The target is a helix-turn-helix DNA-binding domain protein from the bacterium Hoeflea, and the binder is a helical miniprotein of 70 residues. Every structure and every outcome here is computed, not measured, so any of the predicted effects on binding may turn out to be mistaken.

Target sequence: MADKRSDAKDGATGARKAASDQLGDARKALPGLVRDSGLFDLDYDPSELARMNQIFEHLPDQTVFDLSARLRSVIAEKEPDFVAFSEVFGISPAERKLLESLVEGLTVVAHAERAGISVNTARTHMRRLLEKTGSGGQLDLIRKVHATA
Starting binder: MSRKTRALLDFFEEVIVSLIANALKNPEDFDSVSESVESLLSFLKRRFPGEFAEFRKELLKRVEALLKAQ

In silico complex, binder last:
């Protein structure tokens, strides 16, 4: 009975159909995964996403499936997206490196030593980070950057 | 470099290598693949400016290996 009413999508054996469905599902999902990956933040040009989705049409279905799995893993990761956060708040590369160190658990002094800069320079980067992000202190800054994860 | 950034760059390395491998098997796609690779490299240079030089170096190593395997 169910097979007589089988939907228009059921045109193959169960095993082959299931594999084809998975590949098609992955291809349909890939544009959303790219959008959700953190590549395209607040100021992105929508045509950039459209170009990337067009590029993926040239890839074999199995490749798209494997890539979709990679992006799902990236999206599930809870690490902050320091590049996206920096673009939103106008954070310089040097300030971003300090931010990364802070998220790792380093003090400003320890960051200065690792980066080969003076403590005064590292403290200036910290002041600018707090100013640019409107943060009341280091804990507030770290909460904000994790919100972009 | 964050783990997420590293994973995204690895993703695009695989995209570009796969596009080139496809063009080697399907020469009629060469012009579109070339356009796609140029577009991706331009985007990645803008999006990941601090990481792009190393990314491009590693990508070229993989592309050379792919071409030699032909």

The starting design lays two helices across a mostly greasy surface of the target. On helix 1, F11 and V15 pack against target F56 and L67, with F11 also reaching L71. L8 and F12 lean on target L39, and L19 sits further along, against I55 and L59. On helix 2, L40 and F43 cover target M52, with L40 also on I55 and F43 also on L39, F40 and E48. Charge works at the rim: binder R3 pairs with target E77, and binder R46 with target E48. This design is the first parent sequence.

## K4R, L8F and F11Y

All three changes fall on helix 1. In the parent sequence, K4's side chain hydrogen-bonds to the backbone of target S37 and rests on V74, while its own backbone bonds to E79. L8 packs on L39 and V74, and F11 on F56, L67 and L71.

The mutant scores below the parent sequence, which stays in place. The model does not place the new side chains reliably, so there are no new contacts to read. One possible reason is that tyrosine brings a polar hydroxyl to a greasy patch, but the three changes cannot be separated.

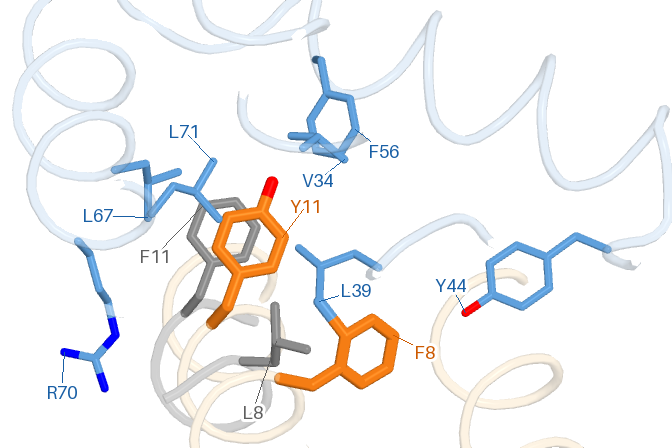
F11Y and L8F near target F56, L67 and L71, with the old side chains in gray, the new ones in orange and the target's residues in blue. Dashes in these pictures mark polar contacts in a single prediction; the text goes by what most predictions agree on, which may be fewer bonds.

## S2G, L19F and R47K

S2, in the loop before helix 1, only grazes target E79 and P80. L19 packs on I55 and L59. R47, on helix 2, lies on L39 and uses its side chain to hydrogen-bond to the backbone of G38 and L39.

This combination is predicted to impair binding, and none of it is kept. The new contacts are not resolved with any confidence. Phenylalanine is bulkier than leucine and may fit less well at position 19; lysine keeps the charge at 47 but not arginine's larger hydrogen-bonding group. Either could matter, and the trial does not say which.

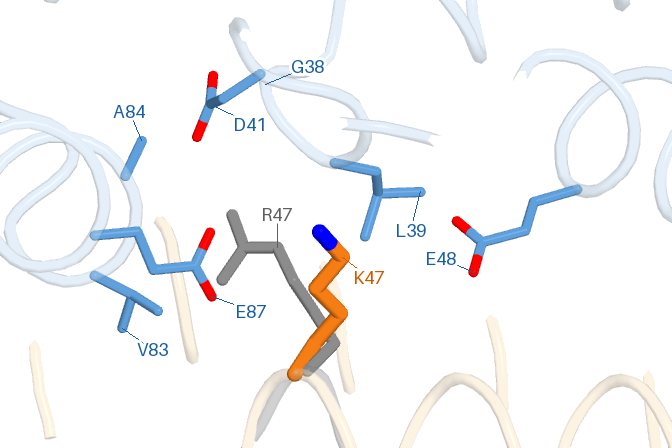
R47K, with the mutant laid onto the earlier design's pose, near target G38, L39 and E48.

## F12W and F43Y

Here two aromatic residues give way to two others, one on each helix. F12 packs on target L39 and M52. F43 covers L39, F40, E48 and M52.

Predicted to destabilize the complex, the mutant is set aside. Its side chains have no dependable position in the model. Both replacements stay aromatic, so losing aromaticity is not the issue; tryptophan's extra bulk or tyrosine's added polarity may be, though the pair cannot be untangled.

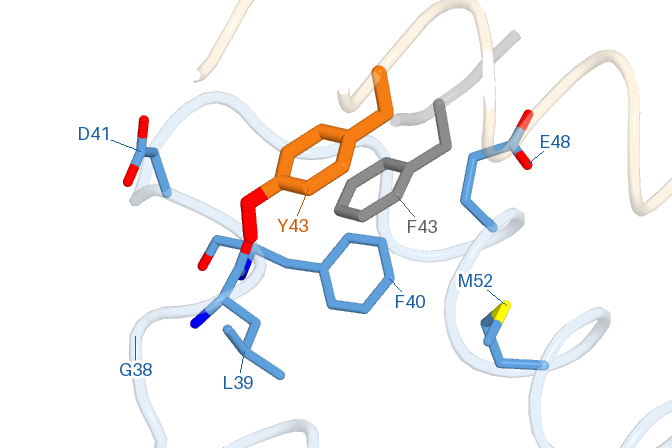
F43Y near target L39, F40, E48 and M52.

## E14D, L19K and S32M

E14, on helix 1, lies at the edge of target L67 and R70. L19 is the greasy contact to I55 and L59. S32, near the start of helix 2, just brushes H58.

The mutant scores below the parent sequence, which again goes forward unchanged. Where the new side chains settle is unclear. The likeliest cost is at L19, since a charged lysine is a poor match for isoleucine and leucine, but that is an inference from a triple change.

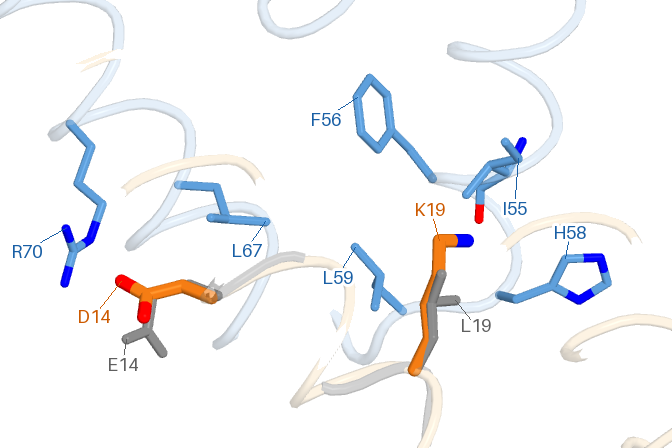
L19K and E14D, with the mutant laid onto the earlier design's pose, near target I55, L59, L67 and R70.

## L19H

This mutant makes one change only, at the helix 1 position where leucine packs on target I55 and L59.

It is predicted to impair binding, and leucine stays. The model offers no trustworthy pose for H19. Because nothing else differs, the loss belongs to this change: histidine is more polar than leucine and probably suits this greasy contact less well.

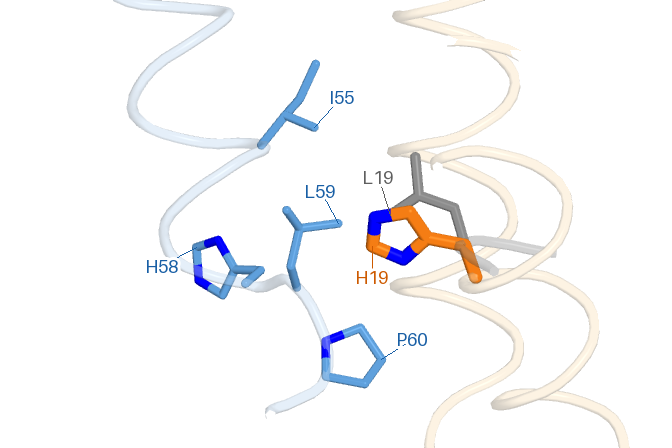
L19H near target I55, H58, L59 and P60.

## F12L and S36Y

F12, on helix 1, still packs on target L39 and M52. S36, on helix 2, makes a small contact with I55.

The mutant scores above the parent sequence, and both changes carry forward. L12 now packs on F40 instead of L39 and M52. Y36 keeps I55 and adds H58, while K4 loses its contact with V74. Tyrosine offers far more surface than serine, which may account for the gain, although F12L could contribute as well.

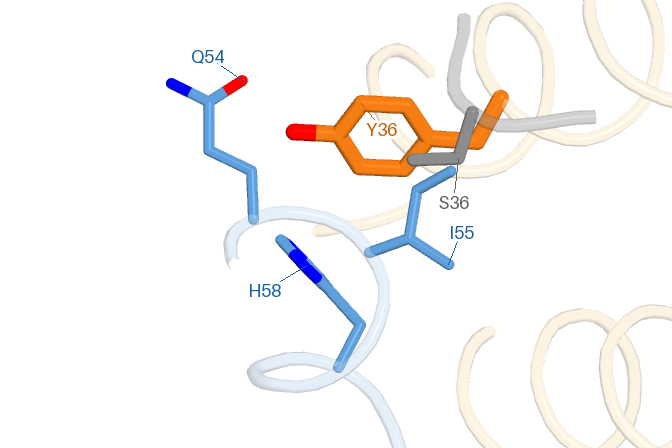
S36Y near target Q54, I55 and H58.

## R3H, F11L and D29T

In the new parent sequence, R3 holds its salt bridge to target E77 at the start of helix 1. F11 packs on F40, F56, L67, R70 and L71. D29, at the start of helix 2, sits against H58.

This mutant scores far below the parent sequence, and all three changes are dropped. The replacements cannot be placed with confidence. Leucine lacks the aromatic ring that F11 sets among several target residues, and histidine is a weaker partner for a glutamate than arginine; either loss might contribute.

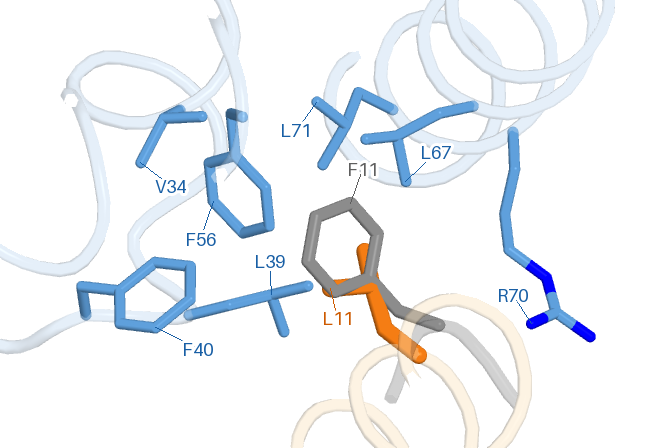
F11L near target F40, F56, L67, R70 and L71.

## F11Y

The same helix 1 phenylalanine is changed again, this time alone. Its contacts are those just described: F40, F56, L67, R70 and L71 of the target.

The change is predicted to destabilize the complex severely, and F11 is retained. Y11 has no settled position in the model. Tyrosine keeps the ring and adds only a hydroxyl, so the probable problem is a polar group in a largely greasy setting.

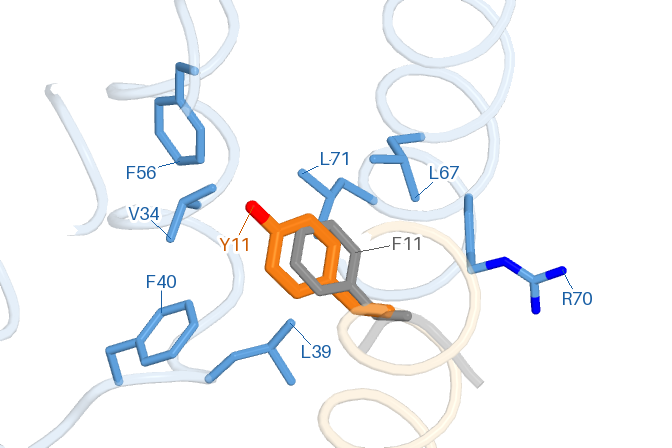
F11Y near target F40, F56, L67, R70 and L71.

## K4S

K4, near the start of helix 1, packs on target L39, and its side chain hydrogen-bonds to the backbone of G38. Serine is the only change.

Binding is predicted to be strongly impaired, so lysine stays. No reliable contacts emerge for S4. Serine is short and uncharged, and it probably cannot replace lysine's long reach.

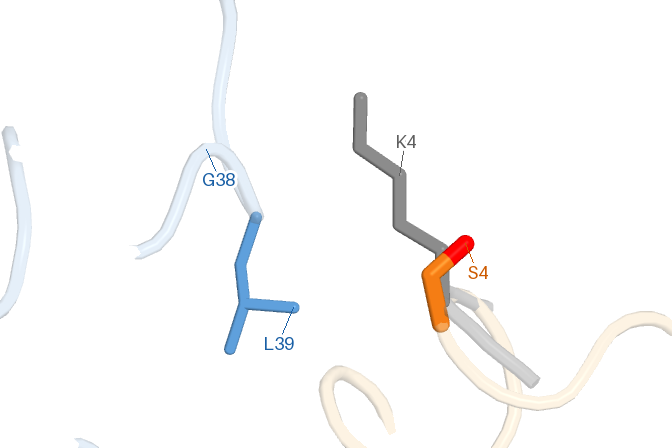
K4S, with the mutant laid onto the earlier design's pose, near target G38 and L39.

## L8A

L8 sits one helical turn beyond K4 and packs on target L39 and F40. The single change trims it to alanine.

The mutant scores far above the parent sequence and replaces it. A8 still touches L39 and F40. Around it, K4 gains a salt bridge with D41, F11 reaches V34, and V15 exchanges L67 for L59. A smaller side chain may leave its neighbors more room to settle, which would fit these shifts.

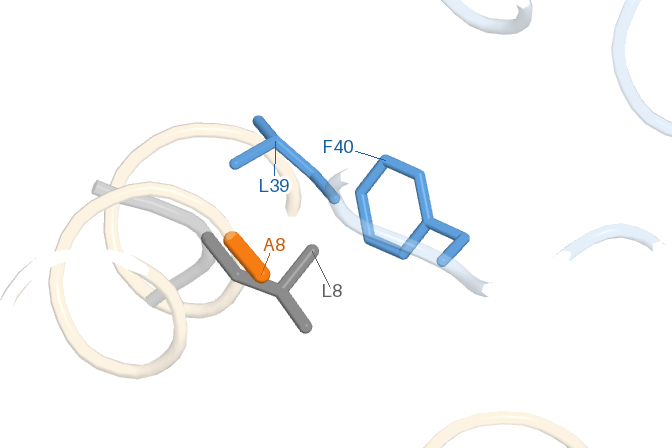
L8A near target L39 and F40.

## D10E, F11M and E35A

D10, on helix 1, barely reaches target R70. F11 packs on V34, F40, F56, L67 and L71. E35, on helix 2, forms a salt bridge with R51.

The mutant falls far below the parent sequence, and nothing is carried over. E10 is as marginal as D10 was. M11 touches L39, L67, R70 and L71 but loses V34, F40 and F56, and A35 makes no steady contact. K4 also loses its bonds to G38 and D41. Methionine is greasy but not aromatic, and alanine cannot pair with R51; both may cost something here.

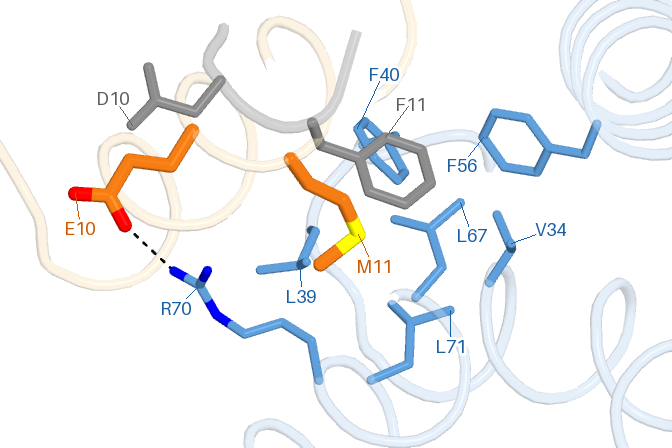
F11M and D10E near target F40, F56, L67, R70 and L71.

## R47H

By now R47, late in helix 2, has only light contact with target F40, D41 and L42. Histidine is the sole change.

The mutant scores level with the parent sequence, and arginine stays for now. H47 packs on E48 and hydrogen-bonds to it. That new polar contact may simply offset what arginine provided.

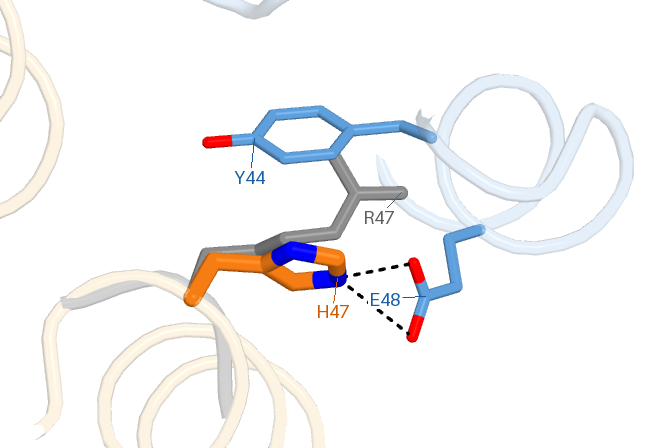
R47H, with the old binder laid onto the new pose, near target Y44 and E48.

## F11M, E14Q and L40F

F11 again packs on target V34, F40, F56, L67 and L71. E14 skims L67 and R70, and L40, on helix 2, packs on I55.

Taken together, these changes are predicted to impair binding badly, and the parent sequence stands. M11 keeps only L67 and L71. Q14 packs on L67 and hydrogen-bonds to R70, while F40 of the binder covers both M52 and I55. The added contacts do not rescue the mutant; the missing aromatic ring at position 11 is a plausible cause, not an isolated one.

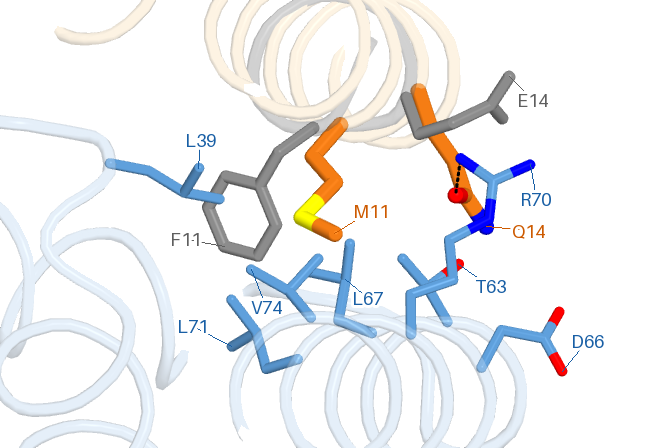
F11M and E14Q near target L67, R70 and L71.

## A7L, E35S and R47H

A7, on helix 1, has a small contact with target L39. E35 pairs with R51, and R47 hovers near F40, D41 and L42.

This mutant scores above the parent sequence, and all three changes are adopted. L7 still packs on L39, S35 hydrogen-bonds to R51 in place of the salt bridge, and H47 packs on Y44 and E48 while hydrogen-bonding to E48. R47H alone made no difference, so the gain probably needs A7L, E35S or the combination. Leucine's larger greasy surface against L39 is one candidate.

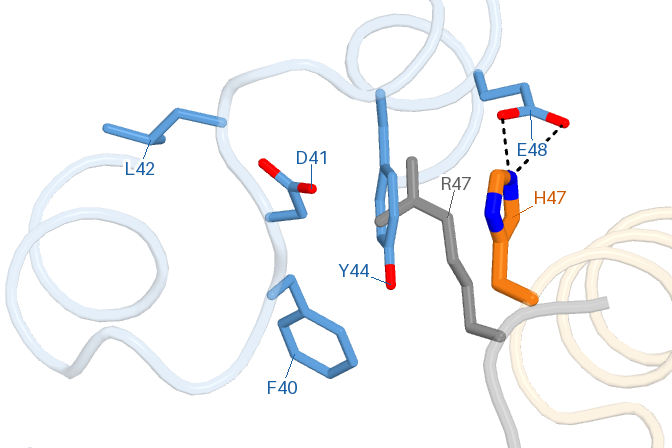
R47H near target F40, D41, Y44 and E48.

## L40W and F48L

L40, on helix 2, packs on target I55. F48, in the loop just after that helix, packs on F40.

The mutant is predicted to destabilize the complex heavily, and both original residues stay. W40 gains M52 and keeps I55, but L48 has no steady contact. S35 and S39 lose their hydrogen bonds to R51, and Y36 loses its packing there. Tryptophan's bulk may disturb these neighbors, though F48L could share the blame.

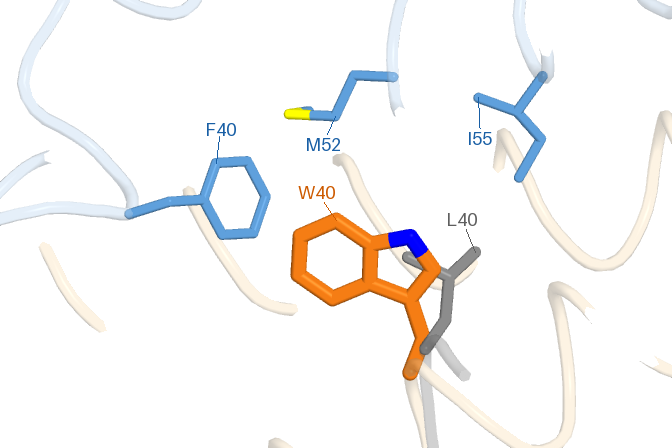
L40W, with the old binder laid onto the new pose, near target F40, M52 and I55.

## K4F, L7E and F43M

K4 and L7, both on helix 1, pack on target L39. F43, on helix 2, packs on F40, Y44, E48 and M52.

The mutant scores below the parent sequence, and its changes are not kept. F4 touches L39 and V74. E7 touches the same pair and forms a salt bridge with R70, as does D10. M43 loses Y44, N22 loses P60, and H47 loses both Y44 and its hydrogen bond to E48. The contacts are mixed and do not fully explain the result; methionine's lack of an aromatic ring may play a part.

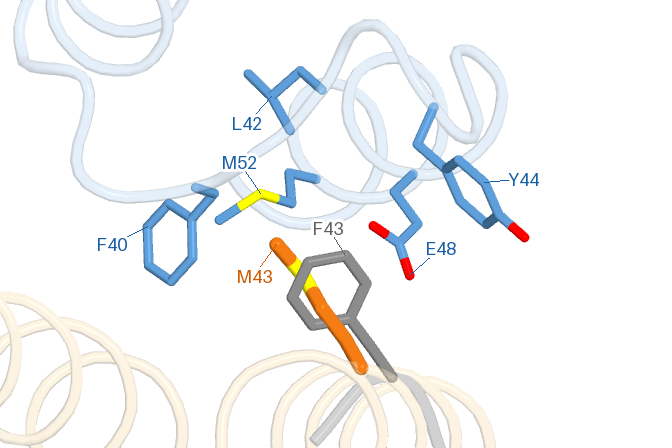
F43M near target F40, Y44, E48 and M52.

## The design that stands

The best design overall is the A7L, E35S and R47H mutant, which also carries F12L, S36Y and L8A. It scores far above the starting design, and its modelled interface is confident.

Final binder: MSRKTRLALDFLEEVIVSLIANALKNPEDFDSVSSYVESLLSFLKRHFPGEFAEFRKELLKRVEALLKAQ

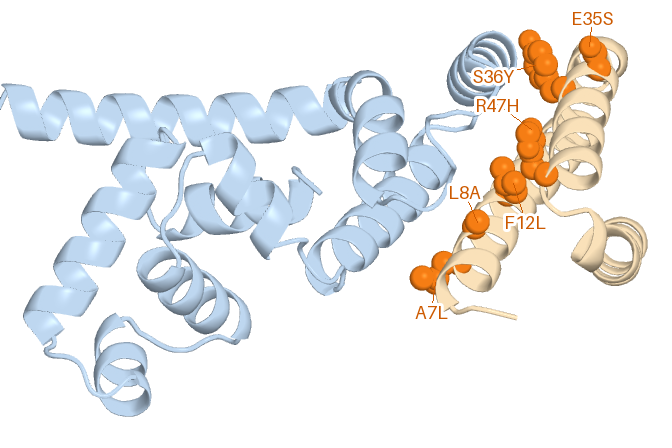
The whole final complex, target in pale blue and binder in pale orange, with the side chains that differ from the start as orange spheres.

## What this target wants from a binder

The predictions favor a greasy helix 1 with phenylalanine at position 11, set among target V34, F40, F56, L67 and L71. Tyrosine alone is costly there, and the mutants carrying leucine or methionine also do badly, though always alongside other changes. Position 19 favors leucine: histidine alone impairs predicted binding, and phenylalanine and lysine appear only in weaker combinations.

Near target L39 and F40, size matters. Alanine at position 8 is the clearest single gain, while leucine at 7 and at 12 arrives in successful groups. Position 4 favors lysine, since serine alone is very costly; arginine and phenylalanine there are untested on their own.

On helix 2, the predictions favor tyrosine at 36 against I55 and H58, leucine at 40 against I55, and phenylalanine at 43 against F40, Y44, E48 and M52. Larger aromatics at 40, and tyrosine or methionine at 43, occur only in mutants that lose ground, so the warning against them is tentative. Target R51 accepts a hydrogen bond or a salt bridge from position 35, and position 47 tolerates arginine or histidine.

The main things to avoid are polar groups in the greasy contacts at 11 and 19, and a short, uncharged residue at 4. New contacts alone are no guarantee: several mutants gain them and still score lower.